Researcher: The target is a DUF4926 domain-containing protein from an Acidobacteriota bacterium, possibly just one domain of it.

Its sequence is: MEIPSKVSIFNKTLEMKGKPGMLIAVNDTGGYYEVVMEVQQRNHTVLFPIGETVVIFNEAVPTIAADFEVER

The starting design is a 74-residue minibinder: SRPITRRFVRRAQRLALRLKREAKEEGASDVDPYLFPDRELIREGRLTVFVESYDEDGNQIGVKEVEVPAEEPQ

Here is the predicted structure of the unmutated complex.
Amino acid sequence: MEIPSKVSIFNKTLEMKGKPGMLIAVNDTGGYYEVVMEVQQRNHTVLFPIGETVVIFNEAVPTIAADFEVER
Amino acid sequence: SRPITRRFVRRAQRLALRLKREAKEEGASDVDPYLFPDRELIREGRLTVFVESYDEDGNQIGVKEVEVPAEEPQ
């Protein structure tokens, strides 16, 4: 797994449905991903809880079988 | 400074959900909650919830920023 990497973020609780970002860290002790996202035209580091967030690697995957599989 | 823990992240998420519900009760059609630590806040063990609210036409109608308390309020 390469970090930083372009990702899509899904989190049903927060209603994040494939939001694009850049994964820059995984903190297992605190149980969160650190993801850089554009918010209000600026880049911010945003945390997502591990176990409640699905992270899909958009550019680290050499073959994408179908667009629909990225959502899960 | 304290490290950010799983319990603290879960508290931040619960605050974000509460703020989202409140915004929807006030008339927002779409609400985006974010947990912003910025790198300096991570080193200090602090989190902020940042909430953007939008109407049916996609116009931003509200922004709220609330720091997550370090301890559970009584």

Where does it sit on the target?

Modeller: On a site made of strands and nearby loops, where the target offers nonpolar L14, M16, V39, V46 and L47 alongside polar E15, Q40 and H44. Every structure and outcome here is computed rather than measured.

Researcher: The first round is F36K. Binder F36, in the first strand, rests against target V39, H44 and V46. Does the mutation hurt or help binding?

Modeller: It hurts, by prediction, and the starting design stays. No reliable bound arrangement emerges, so there are no new contacts to read. A charged lysine probably suits this largely nonpolar patch poorly.

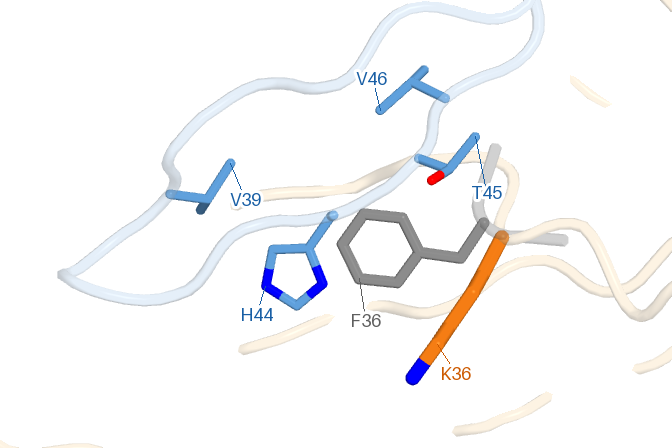
F36K is shown with the old side chain gray, the new one orange, and target V39, H44, T45 and V46 blue. Each close-up shows one of several predicted models, with close polar atoms joined by dashes; the description keeps to bonds found in a majority of the models.

Researcher: F36K/E52D/V63I repeats that mutation and adds two in the binder's second and third strands, where E52 hydrogen-bonds to target Q40 and V63 grazes it. Does this compromise recognition?

Modeller: Yes, predicted recognition is compromised, and the set is dropped. The binder again cannot be placed with confidence, so the additions do not rescue the lysine. Their separate effects are unknown.

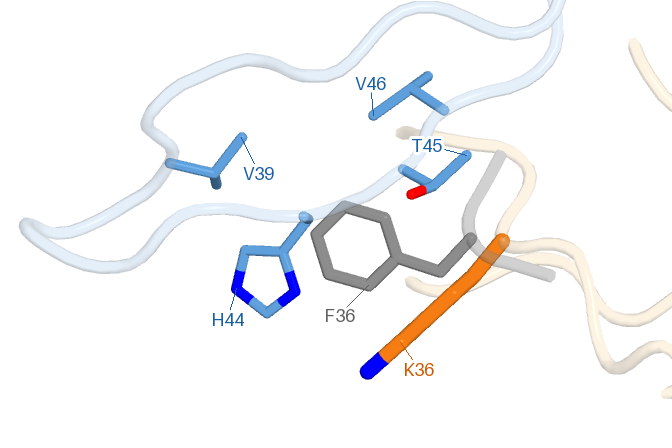
F36K is shown beside target V39, H44, T45 and V46.

Researcher: F36I swaps the same ring on target V39, H44 and V46 for isoleucine. Does it retain, exceed or fall short of the binding of the running best?

Modeller: It exceeds it in the predictions and becomes the running best. Binder I36 keeps close contact only with target H44, but binder L35 now leans on target L47, and binder E52 bonds to the backbone of target Q40. A smaller hydrophobic side chain may let its neighbours settle closer.

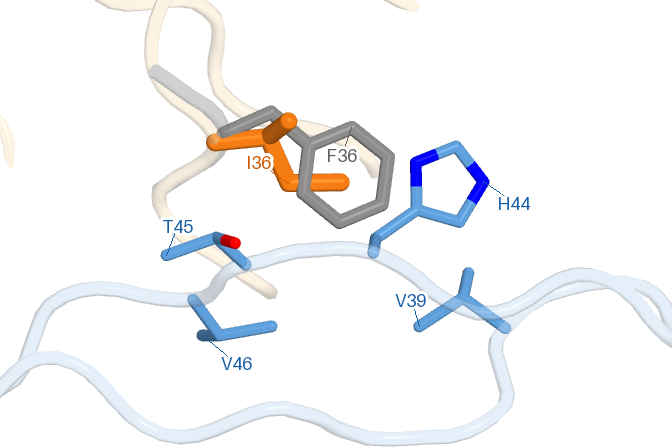
F36I is shown beside target V39, H44, T45 and V46.

Researcher: I36T replaces that isoleucine against target H44. Weaker or stronger?

Modeller: Much weaker, as modelled, with no dependable placement, so I36 stays. Threonine is branched like isoleucine but smaller and polar. Together with the lysine result, this suggests that the position needs nonpolar surface.

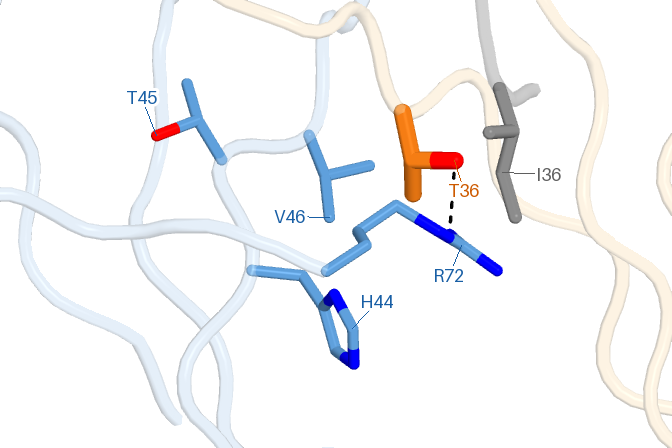
I36T is shown beside target H44, T45, V46 and R72.

Researcher: Consider R6K/R39L/E52P. Binder R6, in the first helix, bonds to the backbone of target D28 and G30 and touches G31. Binder R39, in the second helix, bonds to target H44, and binder E52 to target Q40. Is this worth synthesizing for tighter binding?

Modeller: No, it is predicted to bind far worse and is set aside. No trustworthy complex emerges. All three mutations put hydrogen bonds at risk, and proline could distort the second strand, but the blame cannot be divided.

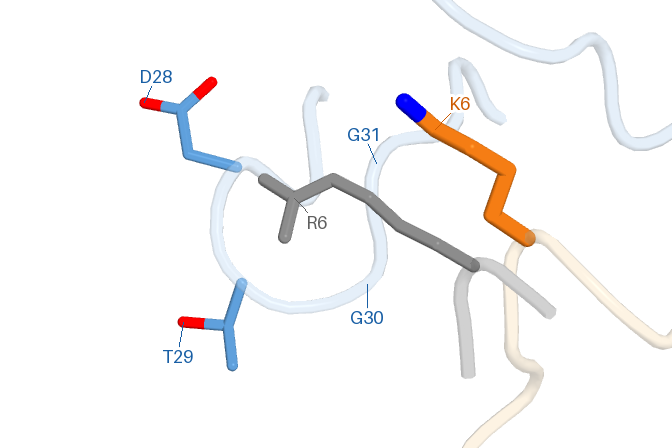
R6K is shown beside target D28, T29, G30 and G31.

Researcher: L17Y changes a leucine in the binder's first helix that only brushes target T13 and L14. Does it hurt or help?

Modeller: Neither. Predicted binding is about the same, and L17 stays. The tyrosine lies against target T13, so there seems to be room for a ring but little reward for it.

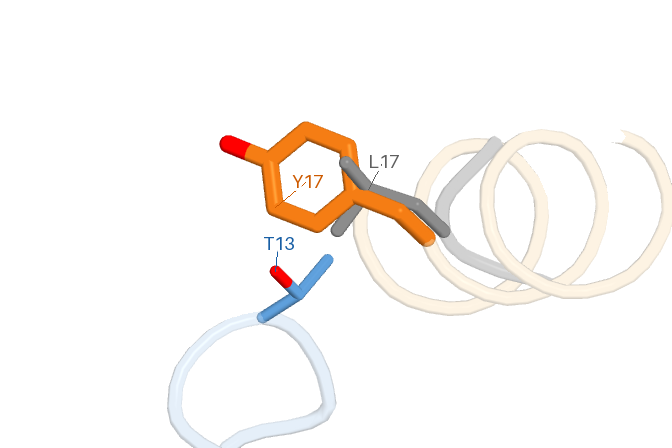
L17Y is shown beside target T13.

Researcher: Next door, binder A16 makes faint contact with target L14. Does A16V compromise recognition?

Modeller: Yes, severely in the predictions, so alanine is kept. The binder's placement becomes uncertain, leaving no contacts to explain why. Valine may crowd a tight space, and its branching is less favorable in a helix.

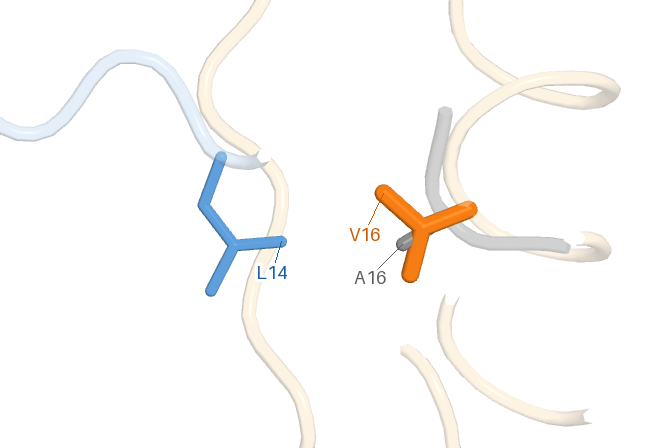
A16V is shown beside target L14.

Researcher: L47Y alters a binder loop leucine that touches the target's own L47. Does it retain, exceed or fall short of the running best?

Modeller: It falls far short in predicted binding, and the leucine stays. No convincing bound structure is found. Perhaps the larger ring and its hydroxyl cannot fit where the two leucines meet.

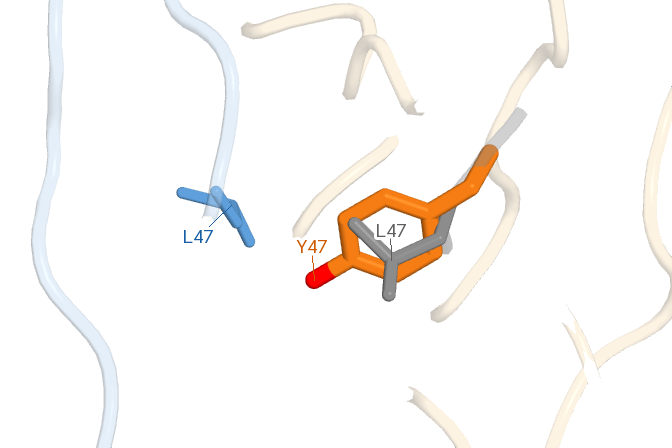
Binder L47Y is shown beside target L47.

Researcher: Binder P33, in the first strand, sits against target L14. Weaker or stronger with P33L?

Modeller: Much stronger, by prediction, making it the running best. Binder L33 still touches target L14 and adds a backbone hydrogen bond with it. Proline lacks a backbone NH, so replacing it probably lets the strand pair with the target. Binder K20, D32 and L35 also gain contacts with target T13, M16 and L14 respectively, while binder R6 and Q13 lose some of theirs.

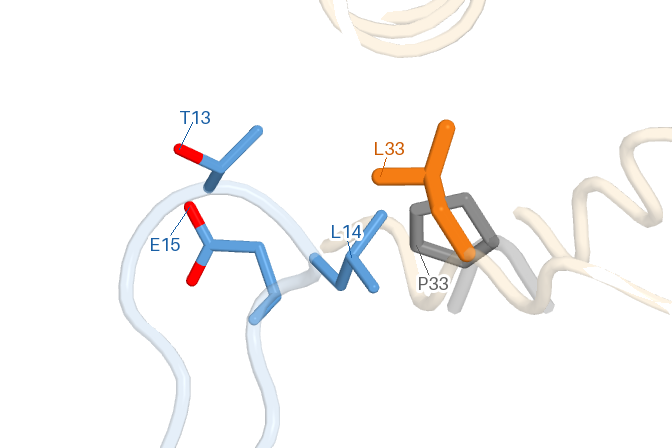
P33L is shown beside target T13, L14 and E15.

Researcher: In the same binder strand, D32 touches target M16 and P37 touches target L47. Is D32V/P37A worth synthesizing for tighter binding?

Modeller: Yes, likely worth it. Predicted binding improves, and both mutations join the running best. Binder A37 keeps the contact with target L47 and forms a backbone hydrogen bond with target T45, while binder D38 gains bonds to target H44 and T45. Binder V32 only skims target L14, E15 and M16. Freeing another backbone NH is a plausible cause, though neither mutation is tested alone.

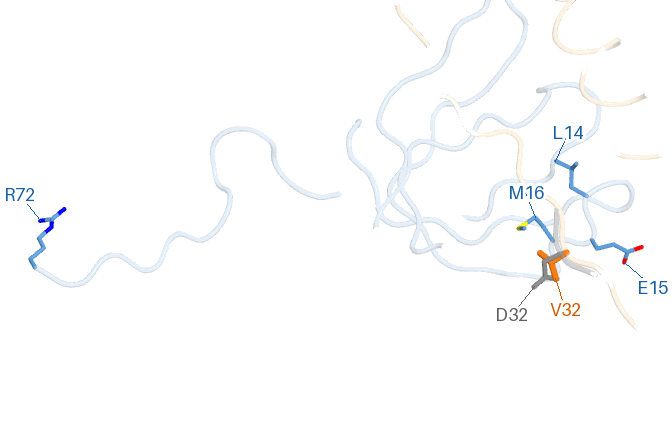
D32V is shown beside target L14, E15, M16 and R72.

Researcher: L33Y/A37K changes the binder residues now paired with the backbone of target L14 and T45. Does it hurt or help?

Modeller: It hurts predicted binding badly and is discarded. Both backbone bonds survive, and binder K37 even forms a salt bridge with target E34. However, binder L35 loses target L14, and binder R6 and V9 lose their packing against target G31 and P49. The larger side chains may shift the binder, but the contacts do not fully explain so large a drop.

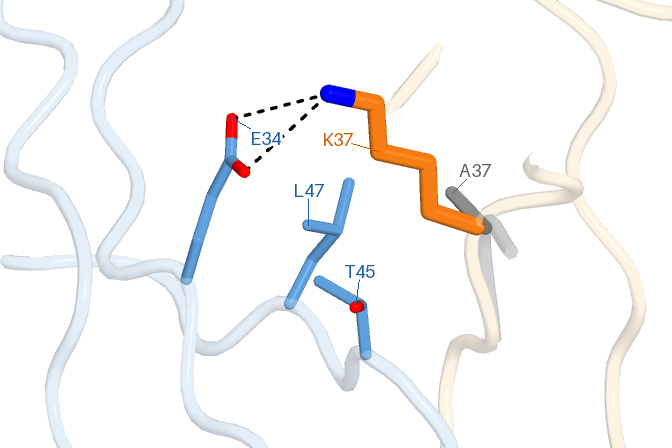
A37K is shown beside target E34, T45 and L47.

Researcher: Take T5S/L17F/Y34L. Binder T5, in a loop, grazes target G30, and binder L17 now touches target T13. Binder Y34, in the first strand, spans target M16, K19, V39 and V46. Is recognition compromised?

Modeller: Yes, heavily in the predictions, so the running best stands. Binder S5 behaves like the threonine, F17 has no lasting target contact, and L34 no longer reaches target K19. Binder K20 and L35 also lose contacts with target T13 and L14. Losing the broad tyrosine ring may matter, but its effect is not isolated.

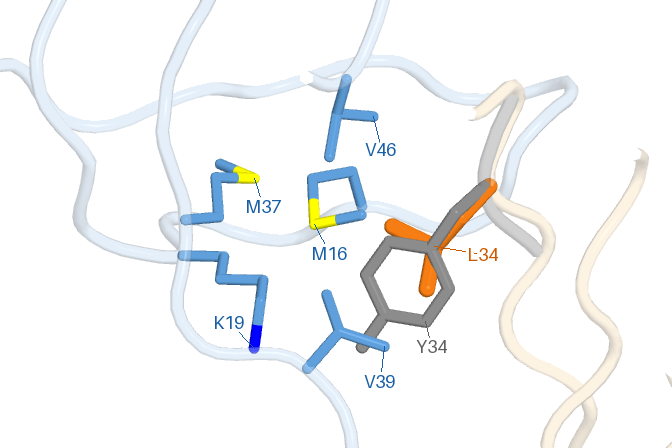
Y34L is shown beside target M16, K19, M37, V39 and V46.

Researcher: Q13L/L17I/K24Y runs along the binder's first helix. Q13 touches target P49 and bonds to target E52, L17 touches target T13, and K24 currently has no stable partner on the target. Does this retain, exceed or fall short of the running best?

Modeller: It exceeds it in predicted binding, and all three are carried forward. Binder L13 gives up the hydrogen bond but lies against target L14 and P49. Binder I17 keeps target T13, and binder Y24 both rests on and bonds to target E15. Better nonpolar coverage by this helix face may explain the gain, though no single mutation can claim it.

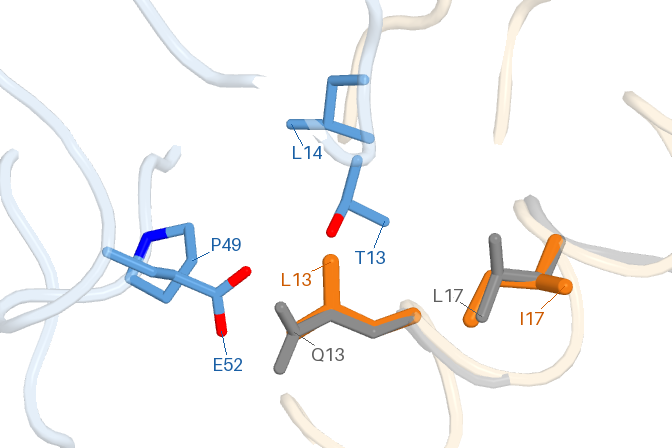
Q13L/L17I is shown beside target T13, L14, P49 and E52.

Researcher: Binder V32, in the first strand, now sits against target M16. Weaker or stronger with V32W?

Modeller: Neither, as modelled, and valine stays. The tryptophan covers target E15 and M16, but binder Y24 loses its hold on E15, and binder Q60 its bond to target Q40. The gains and losses appear to cancel.

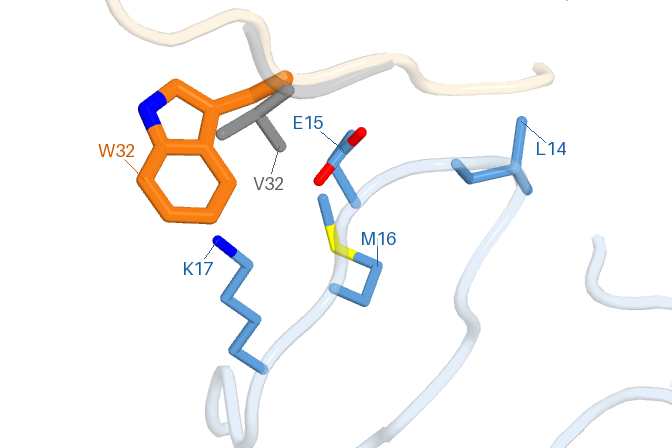
V32W is shown beside target L14, E15, M16 and K17.

Researcher: L33I/L35M/A37M changes the binder residues backbone-bonded to target L14, L47 and T45 respectively. Between them, they also cover target L14 and L47. Is it worth synthesizing for tighter binding?

Modeller: No, it is expected to bind worse and is not kept. The backbone bonds persist, and binder M37 touches target E34, T45 and L47. But binder M35 lacks the leucine's packing against target L14 and L47, and binder D38 loses its bond to target H44. Side-chain fit probably matters beyond strand pairing, though any of the three could be responsible.

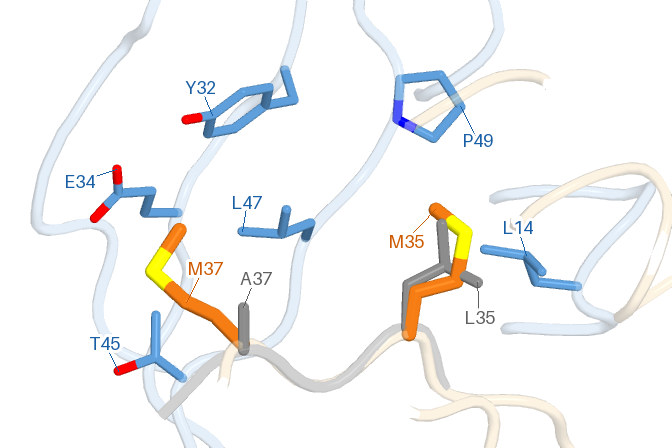
L35M/A37M is shown beside target L14, Y32, E34, T45, L47 and P49.

Researcher: Binder Q60, in a loop, hydrogen-bonds to target Q40. Does Q60E hurt or help?

Modeller: Neither, by prediction, so Q60 remains. Glutamate also makes the bond, presumably because either side chain can accept a hydrogen bond from the target's amide.

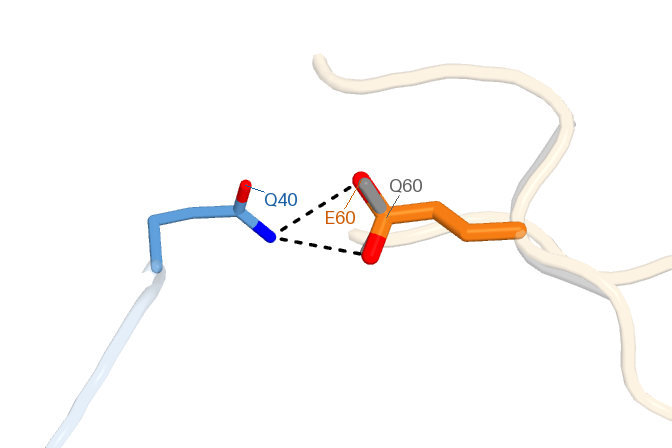
Q60E is shown beside target Q40.

Researcher: Binder L35 bridges target L14 and L47, while binder R46, in a loop, has no persistent target contact. Does L35I/R46Y compromise recognition?

Modeller: Yes, predicted recognition suffers, and the pair is dropped. Binder I35 keeps its packing and backbone bond with target L47 but loses target L14, and binder Y46 makes no lasting contact. Methionine at 35 also loses L14, suggesting that leucine's shape fits best, though both variants carry other mutations.

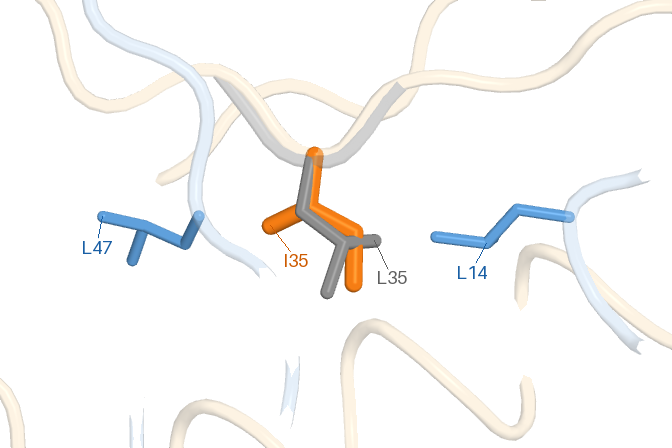
L35I is shown beside target L14 and L47.

Researcher: K64V changes a residue in the binder's third strand with no regular target contact. Does it retain, exceed or fall short of the running best?

Modeller: It retains the predicted binding, and K64 stays. Valine does not engage the target either, probably because the position is too far from the interface.

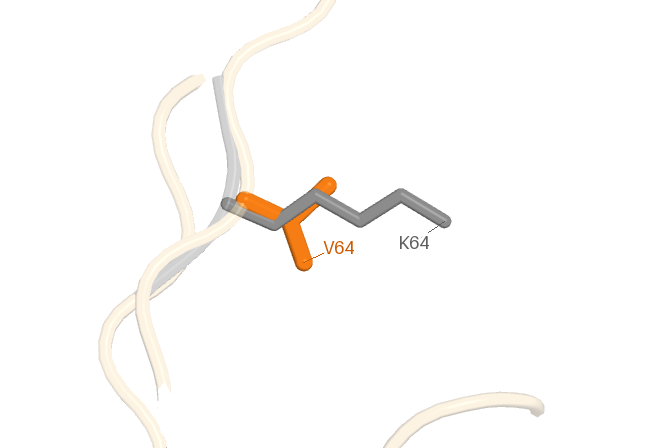
K64V is shown with no target residue near enough to draw.

Researcher: Which design is best overall?

Modeller: The one carrying Q13L/L17I/K24Y/D32V/P33L/F36I/P37A. It is predicted to bind far better than the start, with a confidently modelled interface.

Its sequence is: SRPITRRFVRRALRLAIRLKREAYEEGASDVVLYLIADRELIREGRLTVFVESYDEDGNQIGVKEVEVPAEEPQ

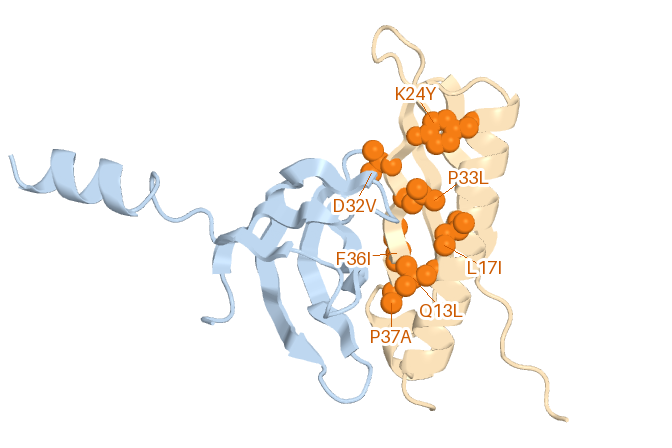
The whole final complex is shown with the target pale blue, the binder pale orange, and side chains that differ from the start as orange spheres.

Researcher: What does this target want from a binder?

Modeller: The predictions favor a binder strand whose backbone bonds to target L14, L47 and T45 through positions 33, 35 and 37. They prefer leucine at 33 and 35, a compact hydrophobic residue such as isoleucine at 36 and, on evidence from combined mutations, tyrosine at 34 and alanine at 37. The support for leucine at 35 is likewise indirect.

In the binder's first helix, the favored design has R6 bonding to the backbone of target D28 and T29, nonpolar residues at 13 and 17, a small alanine at 16, and K20 and Y24 engaging target E15. Elsewhere, binder L47 meets target L47, and binder F50, E52 and Q60 gather around target Q40.

The predictions argue against proline at binder position 33 and perhaps 37, lysine or threonine at 36, valine at 16 and tyrosine at 47. Long side chains at 37 appear only in poorer variants, despite their added contacts, while binder positions 32, 60 and 64 look more tolerant. An added contact seems most useful when it leaves the packing around target L14 and L47 intact.